# Shaping a helical minibinder against a GreA/GreB domain protein

A proline, its ring closed onto its own backbone, sits in a helical stretch of the target, among strands and loops that carry a mix of hydrophobic and charged side chains. The target is the transcription elongation factor GreA/GreB C-terminal domain-containing protein from Actinomycetes, and the binder was an 89-residue helical miniprotein. Every structure and binding outcome described here was computed, not measured.

Target sequence: MSERQTPDADTKRRVVDALTERVREELAATQAKVDSEQAASELDPEDVVRADDQSQADDAGDLKPLLERSASRQQEILDAIEALDFSETDTARPGAVIGFDGDRYVLGVVADAFEVDGITYEGIAPDAPVAAAVDGLSAGDSFPIGTRTVRLDFVI

Starting binder sequence: SSREERLEELEEEFREMLNEIMERFEEVKRNGGDVEELEEILEELDELYDEYARRMFIADEEMYRRMERQYYFANLRVLTELKFAEKEQ

Predicted complex (target, then binder):
């Protein structure tokens, strides 16, 4: 049996705060790793202790571009959050929190699942098919997924 | 990226399950195209599509569209055989 509790404005604020803080923490952690890899790659070549230090520097060089792409992605997500209007809304649009099929989503930003007060939320990319399908709809309105018609449980 | 890797795995899962259903479809055809078995295959196709449509619809438009086309043509093949079988029975 599925229990659905419509979130209120305080819950939406906590959802947005949790999302924002999580992304900020991830970015800070990733940036710290970038800084550590940069420091490792700046070892003086004339003082290099042969196998161990040089091998570590080579590995660090390969890893840094991957970390930099991760940091850039995380910054893009943070920028998207700052650009969204999270004020309460009766119609689905970027910045709304919506529910359907017993699941909850933040519309307009990419985010893996996260929990607020024991309830799971997930971000929906602004270019995902569902973003276009629900745009302008209200709680109780329906939209298609696959062969089924799905009803919006709430919009806030 | 990890997200791109997860999406590729999702699409691969769909294709593998679709292929399994379509192999059963071909077996049912070879065995005379029983109406009830063809109807079961259509239901399995719809269930597969709805399961993966839900997961893809929130994630990626191009992946969703590719899966939608694969479902559409598979569904059409099975439905066509069902209509022939209904006329024969």
């Amino acid at each position: 049996m599925s229990e659905r509790q419509t979130p209120d404005a305080d819950t939406k604020r906590r959802v947005v705060d949790a999302l924002t803080e999580r992304v900020r923490e991830e970015l800070a952690a990733t940036q710290a790793k970038v800084d550590s890899e940069q420091a490792a790659s700046e070892l003086d070549p004339e003082d290099v202790v042969r196998a161990d230090d040089q091998s570590q520097a080579d590995d660090a060089g390969d890893l840094k571009p991957l970390l930099e792409r991760s940091a850039s992605r995380q910054q893009e997500i943070l920028d998207a959050i700052e650009a969204l209007d999270f004020s309460e809304t009766d119609t689905a649009r970027p910045g709304a929190v919506i529910g359907f099929d017993g699941d909850r989503y933040v519309l307009g930003v990419v985010a893996d699942a996260f929990e607020v007060d024991g309830i799971t939320y997930e971000g929906i990319a602004p270019d995902a098919p569902v973003a276009a399908a629900v745009d302008g709809l209200s709680a109780g309105d329906s939209f298609p997924i696959g062969t089924r018609t799905v009803r919006l449980d709430f919009v806030i | 990226s990890s997200r791109e890797e997860r999406l590729e795995e999702l699409e691969e899962e769909f294709r593998e399950m679709l292929n399994e259903i379509m192999e059963r479809f071909e077996e049912v055809k070879r065995n005379g195209g029983d109406v009830e078995e063809l109807e079961e295959i259509l239901e399995e196709l719809d269930e597969l599509y709805d399961e993966y449509a839900r997961r893809m619809f929130i994630a990626d438009e191009e992946m969703y569209r590719r899966m939608e086309r694969q479902y559409y043509f598979a569904n059409l093949r099975v439905l066509t055989e069902l209509k022939f079988a209904e006329k024969e029975q």

Each candidate was compared with the parent sequence, meaning the best design up to that point. Substitutions always refer to the binder.

## 1. R6M+R54S

This candidate removed arginines from helices 1 and 2. The starting design could not be placed reliably on the target, so neither had known partners. With R6M+R54S present, the binder's predicted hold on the target stayed about the same. Its placement remained uncertain, leaving no sign of whether either charge could be useful, and the parent sequence was kept.

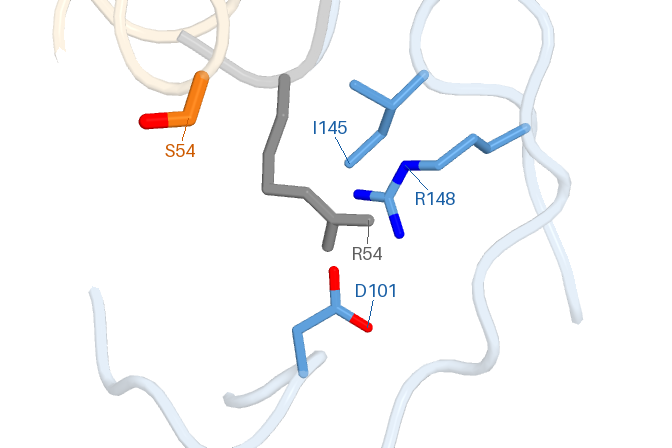
R54S near target D101, I145 and R148, with the old side chain in gray, the new one in orange and target residues in blue. Only one of the repeated predictions is pictured each time, with dashes for its possible hydrogen bonds; the text goes by what most predictions agree on, which may be fewer bonds.

## 2. D50E+D60H

Binder D50 lay in helix 2 and D60 in the following loop, both without established contacts. D50E+D60H left the design a weaker predicted binder. The substitutions lengthened one acid and exchanged the other for an imidazole ring, but no dependable complex emerged to explain the decline.

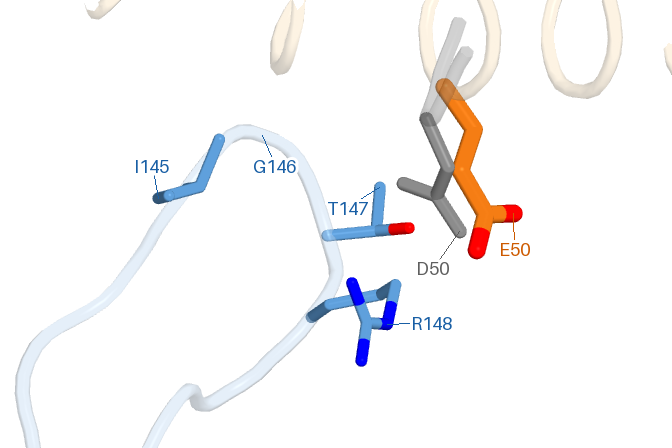
D50E with target I145, G146, T147 and R148.

## 3. F57Y+Y71F

Here a hydroxyl was added to the ring of F57 in helix 2 and removed from Y71 in helix 3, neither of which had assignable partners. Our calculations indicated that F57Y+Y71F disfavored complex formation. The binding mode stayed unresolved, so neither ring could be blamed.

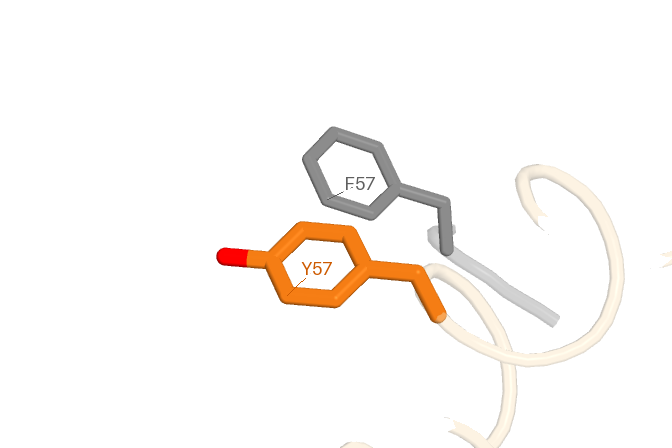
F57Y, with the old binder laid onto the new pose and no target residue close enough to draw.

## 4. R6H+A53V

Binder R6 became a shorter, mostly neutral histidine, and A53 in helix 2 became a branched valine. Their original contacts were unknown. Against the target, the R6H+A53V variant was predicted to perform worse than the parent sequence. It too lacked a trustworthy orientation. Valine suits helices less well than alanine does, which may have contributed.

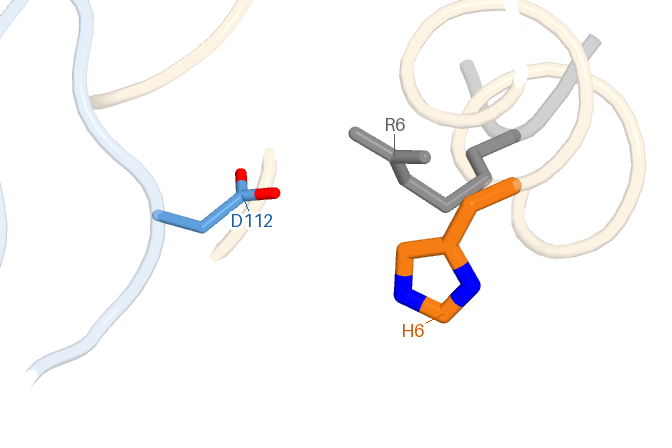
R6H with target D112.

## 5. Y49F+A53T

Both substitutions fell in helix 2, still with no defined contacts: Y49 lost its hydroxyl and A53 gained a polar branch. Once Y49F+A53T was introduced, the design became a weaker binder in the calculations, again without a settled position. Threonine, like valine, branches at the beta carbon and might have disturbed the helix, although neither was tested alone.

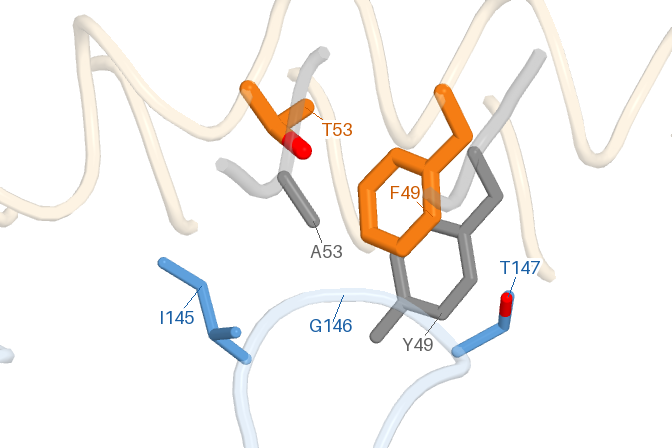
Y49F+A53T with target I145, G146 and T147.

## 6. D50E+F57M

The longer acid at position 50 was now paired with a flexible methionine in place of F57. Neither original residue had known partners. With D50E+F57M present, the modelled hold on the target loosened, and no credible interface formed. Both candidates containing D50E had declined, casting suspicion on it without isolating its effect.

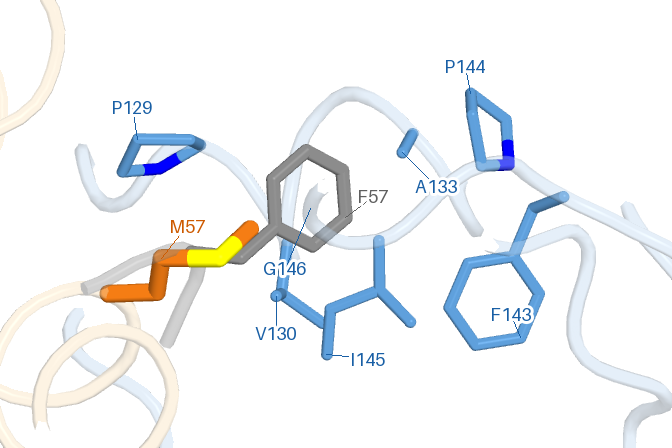
F57M with target P129, V130, F143, P144 and I145 among its neighbors.

## 7. A59V+D60W

This candidate enlarged A59 at the end of helix 2 and the adjacent loop residue D60, whose contacts were undetermined. A59V+D60W left the design a weaker predicted binder. The extra hydrophobic bulk may have suited the turn poorly, but the modelled complex was too uncertain to say.

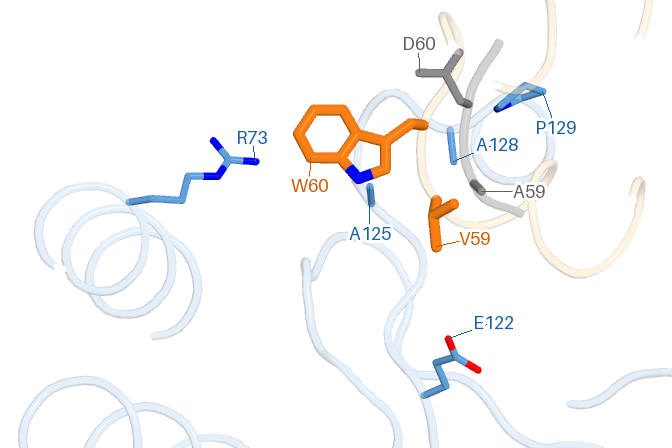
A59V+D60W with target R73, E122, A125, A128 and P129.

## 8. F57I+D60E

Binder F57 became a branched isoleucine and D60 a longer acid, again with no earlier contacts to compare. Our calculations indicated that F57I+D60E disfavored complex formation. The binder still found no convincing seat, so the cause remained open and the starting design remained the parent sequence.

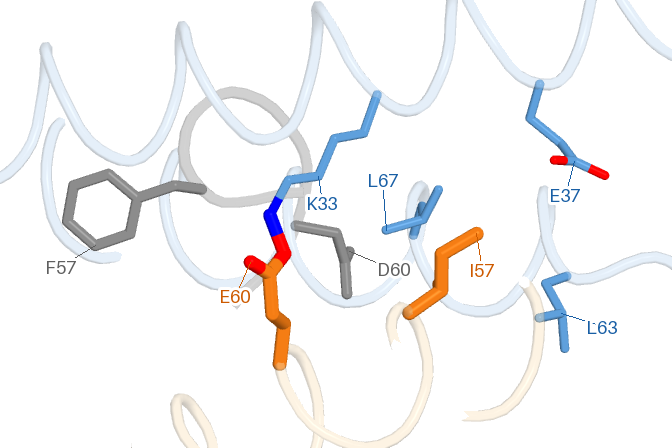
F57I+D60E, with the old binder laid onto the new pose, and target K33, E37, L63 and L67.

## 9. E4R+F57M

A charge reversal at E4 in helix 1 accompanied methionine in place of F57, neither old residue having defined partners. Against the target, the E4R+F57M variant was predicted to perform better than the parent sequence, and it was carried forward.

The binder now had an interpretable position. Its M57 nestled against target P129, V130 and I145, and formed a backbone-to-backbone hydrogen bond with V130. Binder R4 made no lasting contact. A flexible, nonpolar methionine plausibly fitted this hydrophobic patch well. However, F57M had also been part of the decline in candidate 6, so the gain must be credited to the pair.

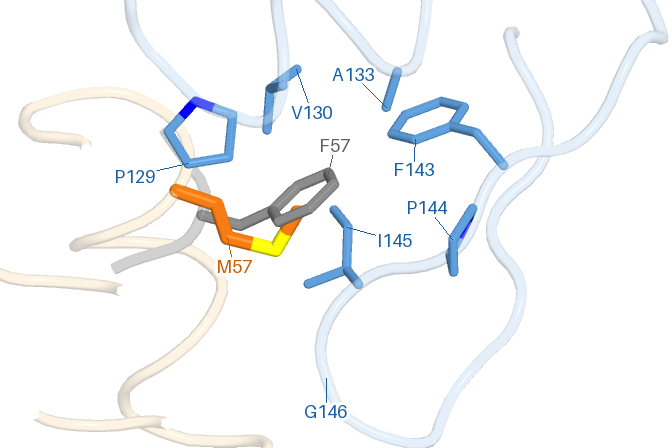
F57M with target P129, V130, A133, F143, P144, I145 and G146.

## 10. Y49F+R54L

In helix 2, binder Y49 rested against target G146 and T147, while R54 formed a salt bridge with target D103 and a hydrogen bond to Y105. Once Y49F+R54L was introduced, the design became a far tighter predicted binder and the new parent sequence.

Binder F49 kept the tyrosine's partners, suggesting that the ring was sufficient there. L54 gave up the polar interactions and instead lay against target F100 and I145, extending the hydrophobic patch beside binder M57. Burying nonpolar surface can be worth more than a salt bridge that competes with water. That is a likely explanation, though the two substitutions were not separated.

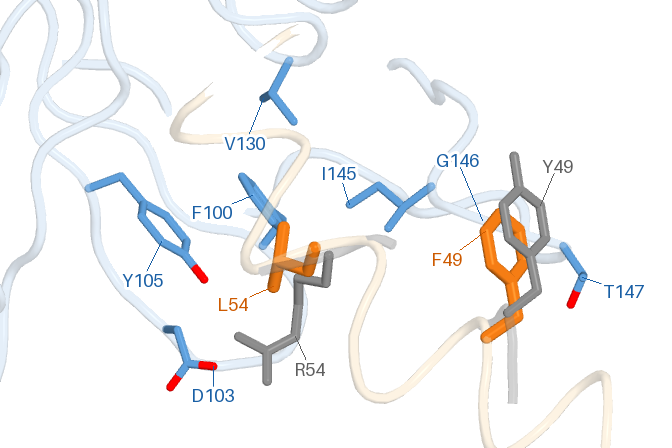
R54L+Y49F with target F100, D103, Y105, V130, I145, G146 and T147.

## 11. L54W+E61H

Binder L54 touched target F100 and I145, and E61, at the start of helix 3, leaned on target P129. With L54W+E61H present, the predicted hold on the target loosened greatly, and the binder could no longer be placed reliably. Tryptophan may have been too large for the space leucine filled, though the histidine could also have been responsible.

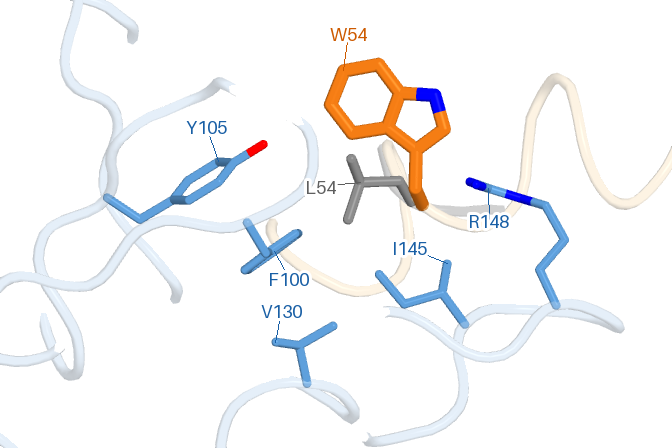
L54W with target F100, Y105, V130, I145 and R148.

## 12. R6N+D60E

By this point, binder R6 formed a salt bridge with target D112, while D60 only grazed target A128 and P129. R6N+D60E left the design a far weaker predicted binder. N6 had no persistent partner, and E60 merely brushed P129. Asparagine lacks arginine's reach and charge, so the lost bridge was a plausible cause, alongside any strain in the loop. R6M had come without a net penalty in candidate 1, but that was before a defined interface existed.

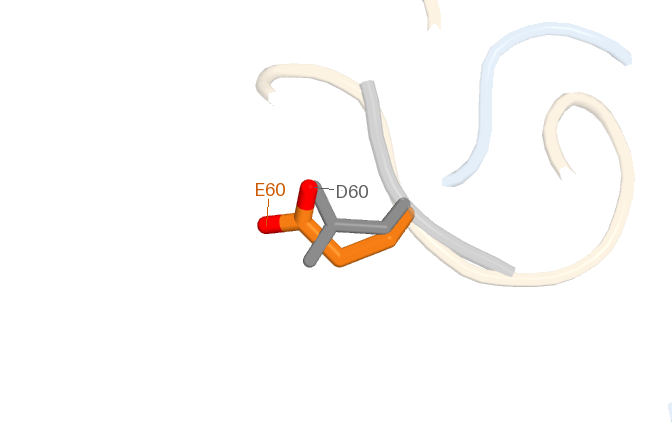
D60E, with no target residue close enough to draw.

## 13. D46Y+D60F

Aromatic rings replaced binder D46, which sat against target T147 from helix 2, and D60, which skimmed target A128 and P129. Our calculations indicated that D46Y+D60F strongly disfavored complex formation. The well-defined binding mode disappeared. Tyrosine might have crowded T147, or the loop might have needed aspartate, whose short side chain often stabilizes turns and helix starts.

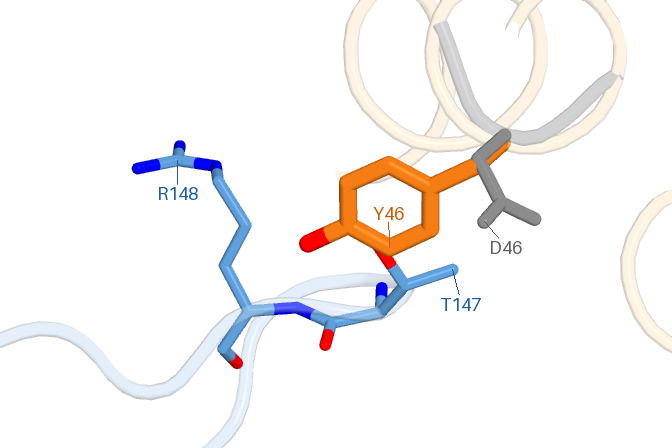
D46Y, with the variant laid onto the earlier design's pose, beside target T147 and R148.

## 14. R6H+A59T

This candidate altered R6, the partner of target D112, and A59, which lightly touched target A125 and A128. Against the target, the R6H+A59T variant was predicted to perform worse than the parent sequence. T59 gained nothing over alanine's faint contacts. H6 did not keep the salt bridge, and binder R3 also lost its contact with target V110. Together these losses suggested that R6 helped hold helix 1 against the target.

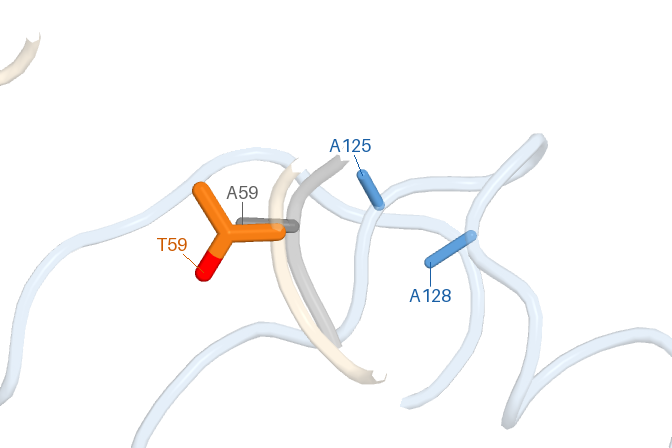
A59T with target A125 and A128.

## 15. E11L+E51K

Binder E11 in helix 1 and E51 in helix 2 had no consistent contact with the target. Once E11L+E51K was introduced, the design became a tighter predicted binder and replaced the parent sequence. Neither L11 nor K51 engaged the target steadily, so contacts did not explain the gain. Reducing the binder's negative charge might have eased repulsion from an acidic target, or the substitutions might have steadied its fold.

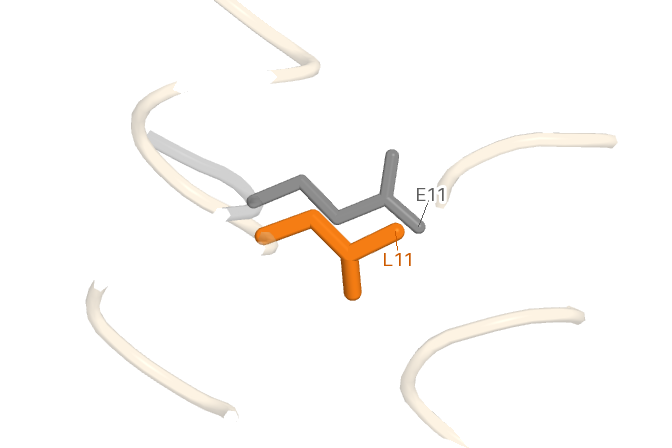
E11L, with no target residue close enough to draw.

## 16. I41V+I58L

In helix 2, binder I41 had no regular target partner. I58 was wedged against target Y105, E122, I124 and V130, and its backbone hydrogen-bonded to that of target A125. With I41V+I58L present, the predicted hold on the target loosened sharply, and the parent sequence was kept.

V41 stayed out of the interface. L58 retained target Y105, I124 and V130 but lost E122 and the backbone bond. Farther away, binder R3 and R6 parted from target V110 and D112. Leucine has isoleucine's size but branches farther out, and that difference may have shifted the whole binder. An internal effect of I41V could not be excluded.

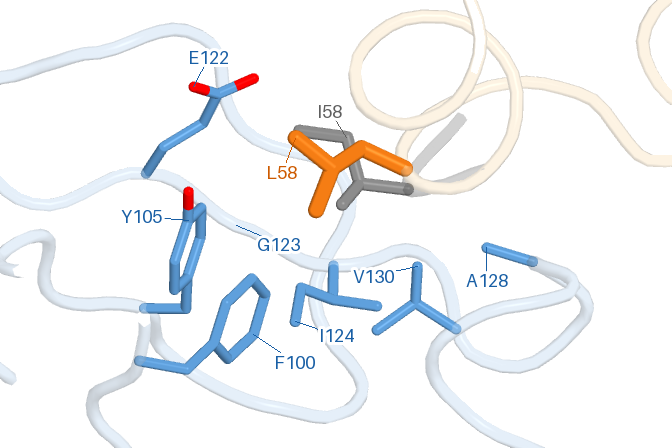
I58L with target F100, Y105, E122, G123, I124, A128 and V130.

## What this target wants from a binder

The best design was candidate 15, carrying E4R+E11L+Y49F+E51K+R54L+F57M. It was predicted to bind far better than the start, with a confidently modelled interface.

Final binder sequence: SSRRERLEELLEEFREMLNEIMERFEEVKRNGGDVEELEEILEELDELFDKYALRMMIADEEMYRRMERQYYFANLRVLTELKFAEKEQ

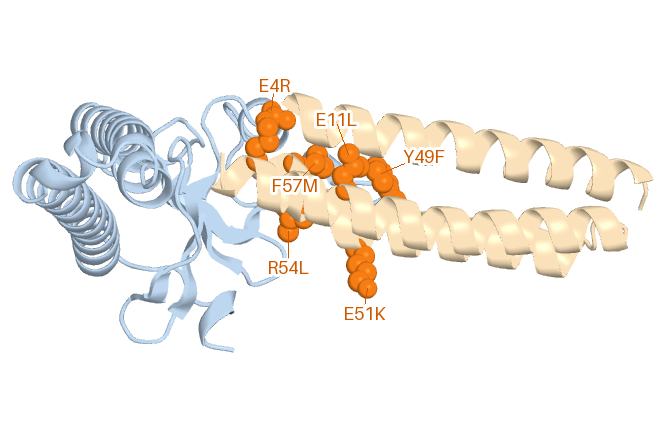
The whole final complex, with the target in pale blue, the binder in pale orange and side chains that differ from the start as orange spheres.

The predictions favored a hydrophobic core of medium-sized side chains on binder helix 2. Leucine at 54 covered target F100 and I145, methionine at 57 met P129, V130 and I145, and isoleucine at 58 fitted against Y105, E122, I124 and V130. Backbone hydrogen bonds from binder 57 to target V130 and from binder 58 to target A125 secured this arrangement.

Around that core, the favored design placed an aromatic ring at 49 against target G146 and T147. Binder D50 hydrogen-bonded to T147, including its backbone, and touched target R148. Binder D46 and Y71 also lay against T147, while E61 and Y64 flanked target P129. Binder arginines supplied salt bridges, R6 to target D112 and R55 to target E122, and R3 rested on target V110.

Since substitutions always came in pairs, the cautions are provisional. The predictions argued against bulky aromatics at binder positions 46 and 54, leucine at 58, lengthening D50, adding branches at 53 or 59, and losing the long, positive side chain at 6 once its bridge had formed. They also favored leaving D60 alone: it hardly met the target, yet every candidate that replaced it fared worse.